# Replacements in a minibinder directed at a HigB family toxin

The target was a type II toxin-antitoxin system HigB family toxin from unclassified Caldilineaceae.

Target sequence: MDLINEPIIDRAKRKHADARDWLTNWCHEVRSSSWENPDAVRNLFPRASILPDNRVVFRVKGNRYRLIVHIDYRKGIVVAVFFGTHAEYDEFNAREA

Starting binder sequence: SSKSDRRILREFQAAYAGYEEEREARRAAKKKGTEEEAEEMRQIERLLRALESLMADMEARIRAQ

Here is the predicted structure of the unmutated complex.
Amino acid sequence: MDLINEPIIDRAKRKHADARDWLTNWCHEVRSSSWENPDAVRNLFPRASILPDNRVVFRVKGNRYRLIVHIDYRKGIVVAVFFGTHAEYDEFNAREA
Amino acid sequence: SSKSDRRILREFQAAYAGYEEEREARRAAKKKGTEEEAEEMRQIERLLRALESLMADMEARIRAQ
């Protein structure tokens, strides 16, 4: 997959040192994977939430952080949308409602 | 829905604007380019084209509603 908007990930690595290695591996898995459908995502990340409109939420460091992406499966593109703590994720969802 | 399509378009537009700023900053920093700098610039342009494709598809979906 092509990973777009990686500066969100880079900022997250700087702000949250405990997430850095997980995010580095996640970026590697994205760039080395060909996800044709949501099942391919869950095969690698079983606890990922598959949401409407090609939105996927990854759990980072158990329940500490959330990573939101948009996935275009046909084009093979992943767009990073949001990274934050569980509380920041709840606020982000409330604003998006 | 058209509401979530417009939100997705805004998310792509925000990512696009961020890469446009980075491209502008690299052009303004104008030093003798290394091969690494040239490769980084080519990557930014690939990412801009990919976002243009995503935005075009989303704009077409919104127009069809």

None of these binders was made or assayed, and all structures and binding effects are predictions.

## I8H, Y19T and L54N

In the starting binder, the first reference, I8 lay against target H70, Y19 engaged target I4, N5 and E6, and L54 touched target D72, K75 and I77. With I8H, Y19T and L54N, predicted affinity was much lower, and the reference was kept. The mutant could not be placed reliably, possibly because three packing residues had become more polar at once.

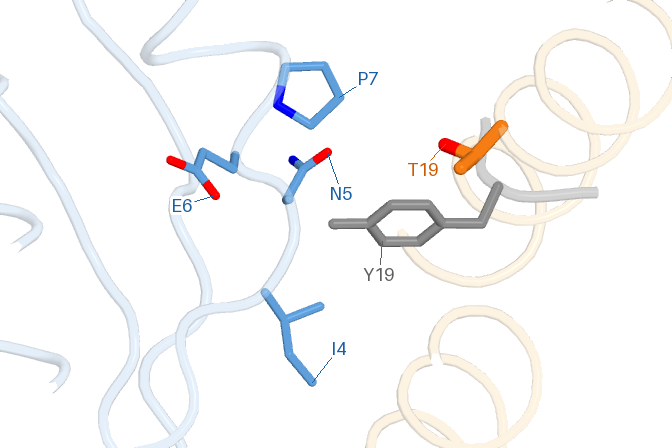
Y19T overlaid on the reference pose near target I4, N5, E6 and P7, with the old side chain gray, the new one orange and target residues blue. The close-ups each come from a single predicted structure, whose polar contacts are dashed; the text follows the consensus of the predictions, so the two can differ.

## R7I, Y19N and L47E

Binder R7 formed a salt bridge with target E96, Y19 hydrogen-bonded to the target backbone, and L47 touched target I4. The mutant carrying R7I, Y19N and L47E was predicted to bind far more weakly. I7 still touched target E96 but could not pair with its charge, N19 had no lasting contact, and E47 sat near the similarly charged target E6. Lost polar bonds and added repulsion probably combined.

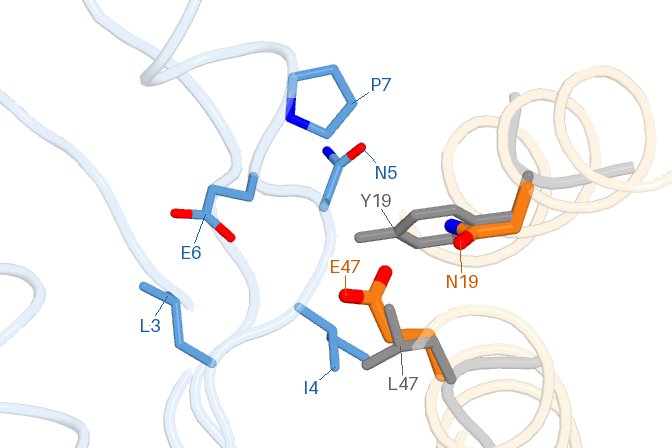
Y19N and L47E beside target residues L3 to P7.

## F12I, A50K and L54Y

F12 rested on target H70 and V79, A50 grazed target I4 and I77, and L54 lay against target D72, K75 and I77. The modelled interface deteriorated sharply with F12I, A50K and L54Y. K50 paired with target D2 and Y54 hydrogen-bonded to target H70, but I12 scarcely reached target V79. The binder shifted and E11 lost its salt bridge to target R55, suggesting that the new bonds could not offset disturbed central packing.

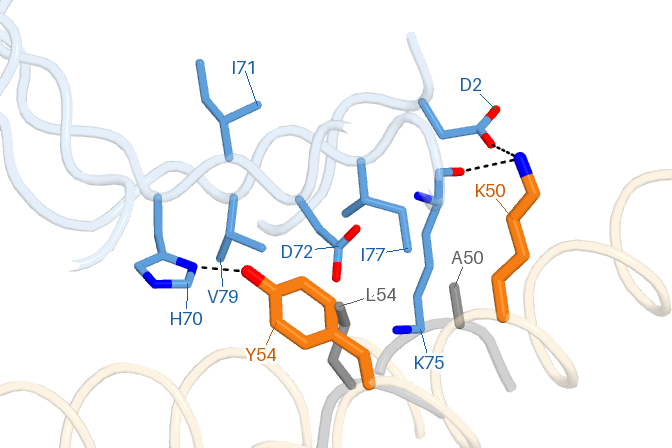
L54Y and A50K with target D2, H70, D72, K75, I77 and V79.

## I8T, A15V and L47I

On the first helix, I8 touched target H70 and A15 touched target N5; on the second, L47 met target I4. Together, I8T, A15V and L47I were predicted to be advantageous, and this mutant became the reference. T8 and V15 kept the same partners, I47 and Y19 eased off target I4, and binder R46 gained a salt bridge with target D2. That bridge or the fuller valine side chain may have helped, but no replacement was isolated.

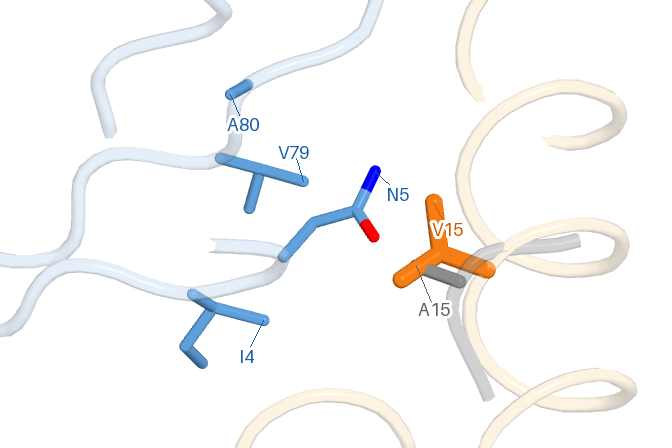
A15V with target I4, N5, V79 and A80.

## S4A, Y19F and S53G

S4A, Y19F and S53G each removed a hydroxyl, from residues that hydrogen-bonded to target D53, the N5 backbone and K75, respectively. Predicted affinity was essentially unchanged, and the reference stayed. A4 only brushed target D53, F19 lay against target N5 and P7, and G53 bonded to target K75 through its own backbone. At position 19, the ring therefore seemed more important than the hydroxyl.

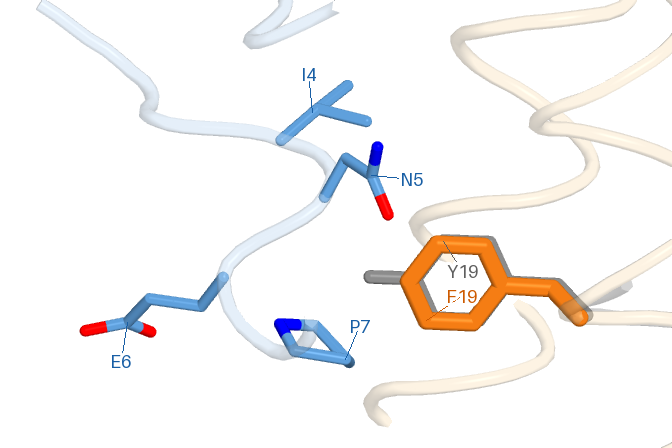
Y19F with target I4, N5, E6 and P7.

## S1E, T8S and R46Y

S1 grazed target D53, T8 touched target H70, and R46 paired with target D2. The predicted effect of S1E, T8S and R46Y was strongly negative. The binder adopted a different pose, with Y46 against target D53, R55 and H70, S8 just reaching target P7, and E1 free. Losing both the salt bridge and the threonine methyl group may have undermined the original arrangement.

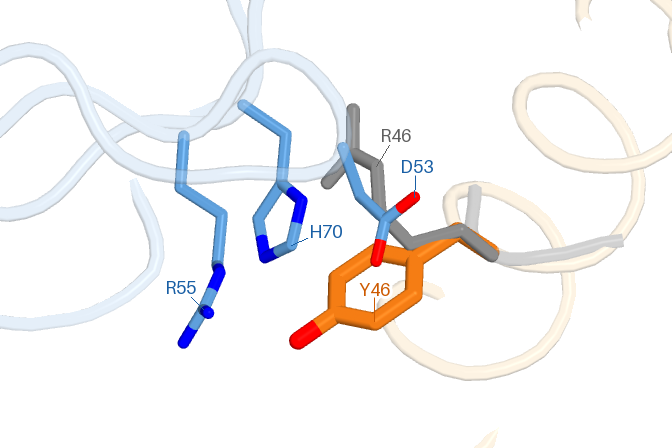
R46Y with target D53, R55 and H70, the reference binder overlaid on the new pose.

## K3R, R7D and R61H

K3 skimmed target E96 and A97, while R7 and R61 formed salt bridges with target E96 and D53, respectively. After K3R, R7D and R61H, the binder was predicted to bind more weakly. R3 hydrogen-bonded to the backbone of target A97, but both bridges disappeared, and binder D7 and E11 lay near target E96. This acidic patch probably disfavored the extra negative charge.

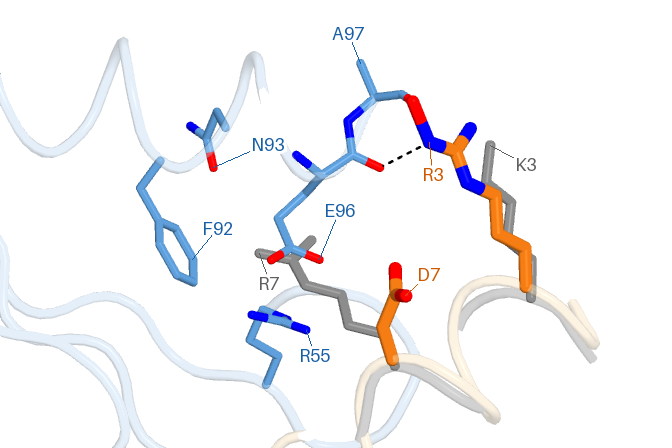
R7D and K3R with target R55, F92, N93, E96 and A97.

## E11L, S53A and R61E

E11 paired with target R55 and touched target V81, S53 bonded to target K75, and R61 paired with target D53. The combination of E11L, S53A and R61E was predicted to be damaging. L11 and A53 still touched target V81 and K75, but both salt bridges were gone and T8 left target H70. Nonpolar contact apparently could not make up for the lost polar interactions.

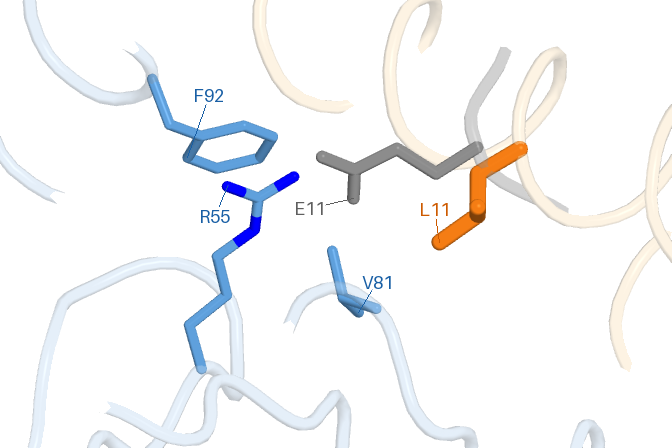
E11L with target R55, V81 and F92.

## E11D, L54F and D57A

E11D shortened the partner of target R55, L54F enlarged a residue lying on target D72, K75 and I77, and D57A removed an acid paired with target R74 and K75. Predicted affinity fell steeply. No dependable pose emerged, so crowding at position 54 and weakened charge pairing remained conjectures.

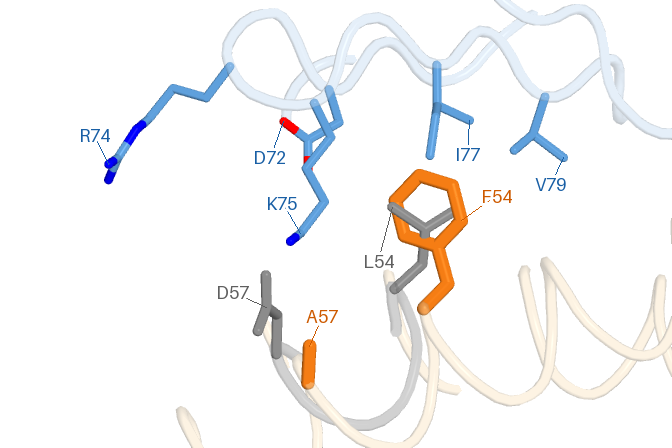
L54F and D57A with target D72, R74, K75, I77 and V79.

## T8I, K32A and E37G

T8 touched target H70, whereas K32 in the binder's loop and E37 on its second helix had no regular target partner. T8I, K32A and E37G were predicted to be tolerated, with no gain to carry forward. I8 also rested on target H70, and R7 gained a hydrogen bond to the backbone of target F92. Either β-branched residue seemed to suit position 8, making I8T a less likely source of the earlier gain.

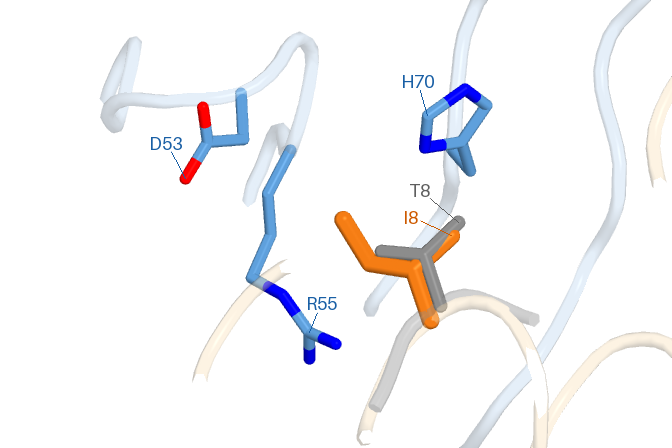
T8I with target D53, R55 and H70.

## K3L, F12V and L51M

K3 lightly touched target E96 and A97, F12 covered target H70 and V79, and L51 met target I4. With K3L, F12V and L51M, the modelled interface deteriorated. L3 had no stable contact and M51 stayed on target I4, while V12 reached target H70 but not V79. Valine was probably too small to fill the ring's place, despite new packing by binder E11 and V15.

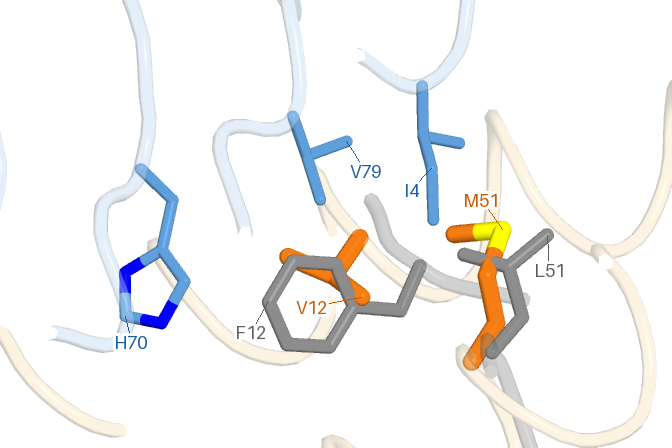
F12V and L51M with target I4, H70 and V79.

## E11H, M41K and M58T

E11 bridged to target R55 and lay on target V81; neither M41 nor M58 consistently met the target. The mutant with E11H, M41K and M58T was predicted to bind more tightly and became the reference. H11 hydrogen-bonded to target H70 and E96 and packed against both, as well as target V81. Binder R7 replaced R61 as the salt-bridge partner of target D53, and L51 reached target V79. As K41 and T58 remained out of contact, histidine's mix of packing and hydrogen bonding was a plausible but unproven explanation.

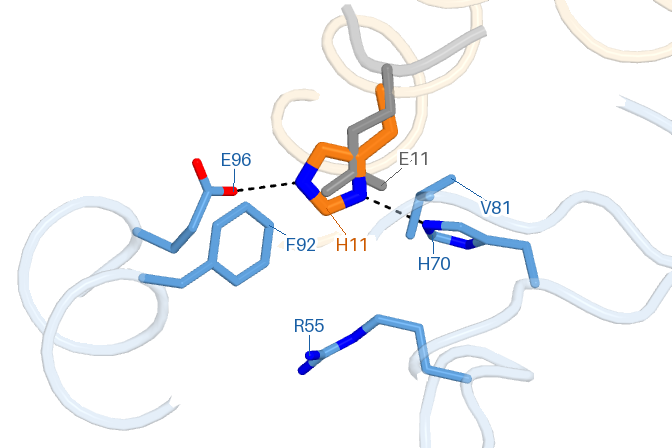
E11H with target R55, H70, V81, F92 and E96.

## R10P, H11I and F12L

R10 paired with target E96, H11 linked target H70 and E96, and F12 covered target H70 and V79. R10P, H11I and F12L were predicted to be severely damaging. P10 lost contact, I11 retained only target V81, and L12 only target V79. Besides the lost polar bonds, proline may have strained the first helix.

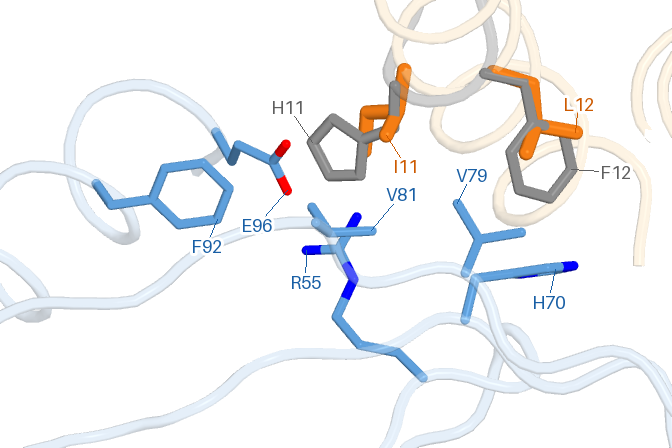
H11I and F12L with target H70, V79, V81 and E96.

## S4F, R7S and R46Q

S4 touched target D53, while R7 and R46 formed salt bridges with target D53 and D2, respectively. Predicted affinity was far lower after S4F, R7S and R46Q. The binder's placement was too uncertain to assign contacts, though removing two arginines that faced target acids was a possible cause.

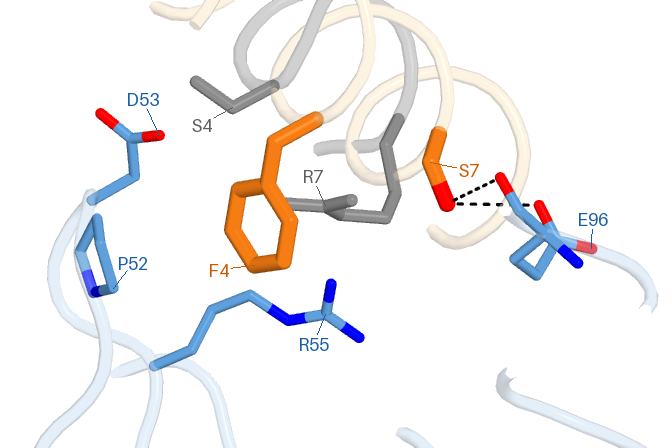
R7S and S4F with target P52, D53, R55 and E96.

## S4F, F12H and R46K

S4 lay against target D53, F12 rested on target H70 and V79, and R46 paired with target D2. S4F, F12H and R46K had a negative predicted effect. F4 touched target P52 and D53, and H12 and K46 kept their predecessors' partners. Binder H11, however, lost its hold on target H70, suggesting that a smaller, polar ring at position 12 might unsettle its neighbor.

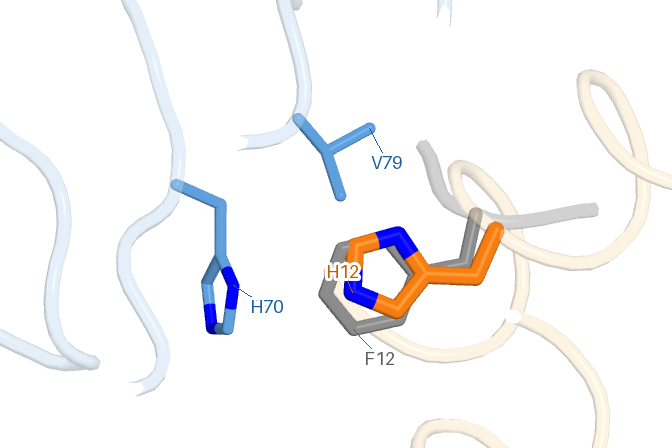
F12H with target H70 and V79.

## F12L, T58M and E59Q

Of the residues changed by F12L, T58M and E59Q, only F12 steadily touched the target, at H70 and V79. This mutant was predicted to bind much more weakly. L12 kept both partners, M58 grazed target H70, and Q59 stayed free. H11 again parted from target H70, and S53 lost its backbone bond to target K75. Phenylalanine may have supported the surrounding geometry in a way leucine could not.

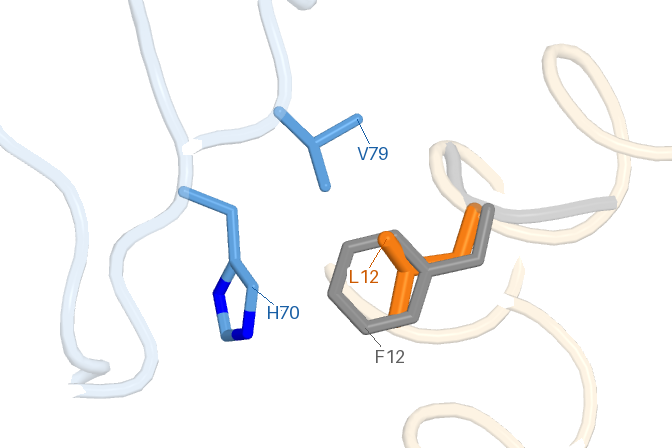
F12L with target H70 and V79.

## H11T, F12Y and A50P

H11 bonded to target H70 and E96, F12 lay on target H70 and V79, and A50 skimmed target I4 and I77. The modelled interface deteriorated greatly with H11T, F12Y and A50P. Y12 gained a hydrogen bond to target H70, but T11 made neither of histidine's bonds. P50 pressed on target I4 and I77 while binder R46 lost its salt bridge and L51 its packing, perhaps because proline distorted the second helix.

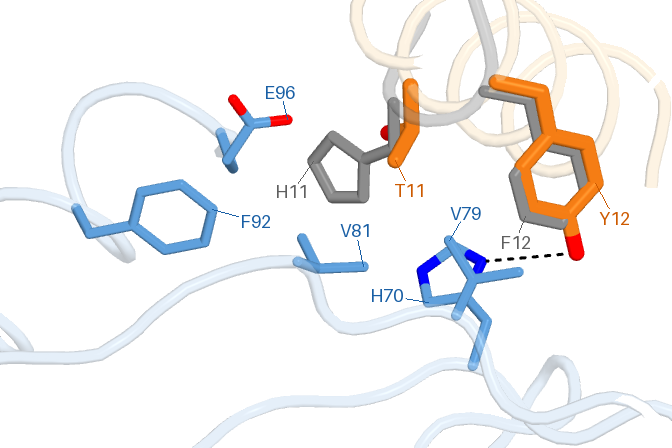
H11T and F12Y with target H70, V79, V81, F92 and E96.

## K3E, A50K and S53D

K3 brushed target E96 and A97, A50 just reached target I4 and I77, and S53 hydrogen-bonded to target K75. The predicted effect of K3E, A50K and S53D was roughly neutral, and the reference was retained. E3 had no lasting contact and D53 only grazed target K75. K50 lay on target I4 and I77 and took over target D2 from binder R46, so gains and losses probably cancelled.

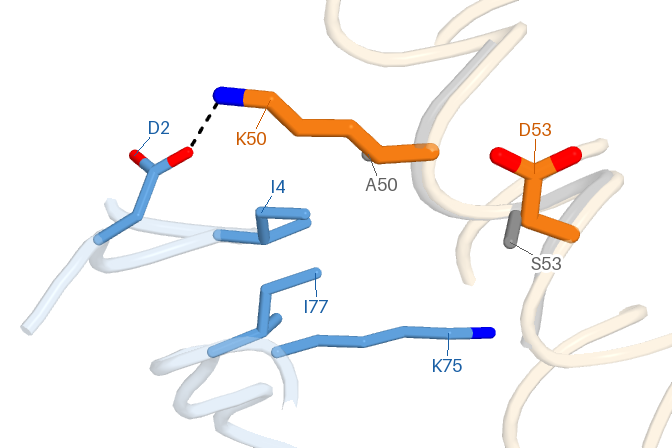
A50K and S53D with target D2, I4, K75 and I77.

## K3R, H11Y and D57R

K3 grazed the target's C-terminus, H11 sat among target H70, V81 and E96, and D57 paired with target K75. K3R, H11Y and D57R were predicted to be highly damaging. No reliable pose was obtained; tyrosine may have been too bulky, and R57 may have repelled target K75.

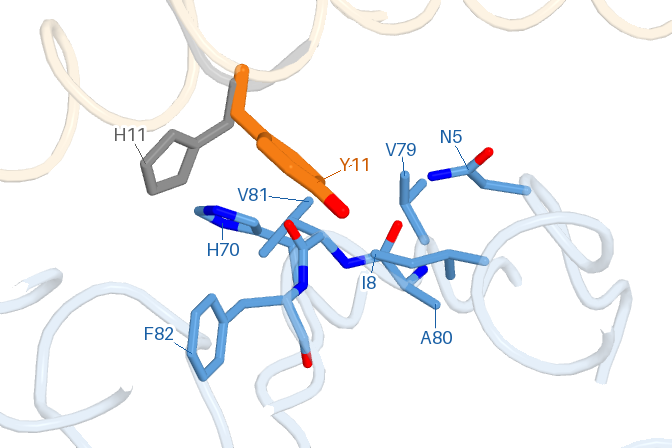
H11Y overlaid on the reference pose near target N5, H70, V79 and V81.

## The final design

The best design carried I8T, E11H, A15V, M41K, L47I and M58T. Its interface was modelled with confidence, and its predicted affinity was much higher than that of the starting binder.

Final binder sequence: SSKSDRRTLRHFQAVYAGYEEEREARRAAKKKGTEEEAEEKRQIERILRALESLMADTEARIRAQ

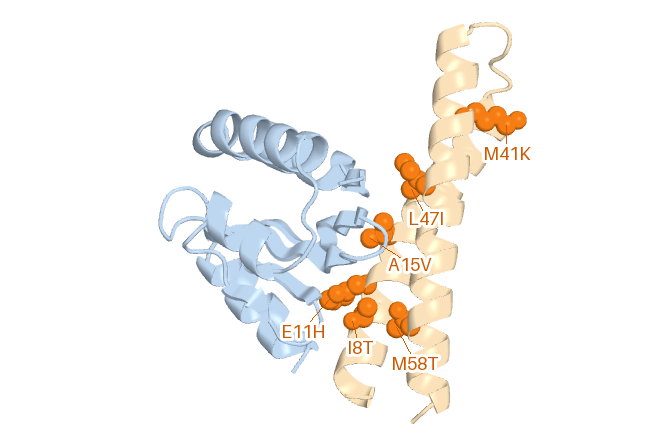
The final complex, with the target pale blue, the binder pale orange and side chains that differ from the start as orange spheres.

## What the predictions favored

Because replacements came in groups, preferences at single positions were inferred. At the center, the predictions favored binder H11, hydrogen-bonded to target H70 and E96, beside F12 on target H70 and V79. Every mutant that replaced either residue had lower predicted affinity. Around them, the favored binder had threonine or isoleucine at position 8, valine at 15 and an aromatic ring at 19, the last two against target N5. Leucines at 51 and 54 covered the hydrophobic strand residues I4, V79 and I77 of the target.

At the edges, the predictions favored complementary charge: arginines at binder positions 7 and 10 for target D53 and E96, a basic residue at 46 or 50 for target D2, and aspartate at 57 for target K75. The hydroxyls of binder S4, Y19 and S53 appeared dispensable. The predictions argued against proline within either helix, small polar residues at 19, aromatic residues or asparagine at 54, and removing or reversing the charges at 7 and 57.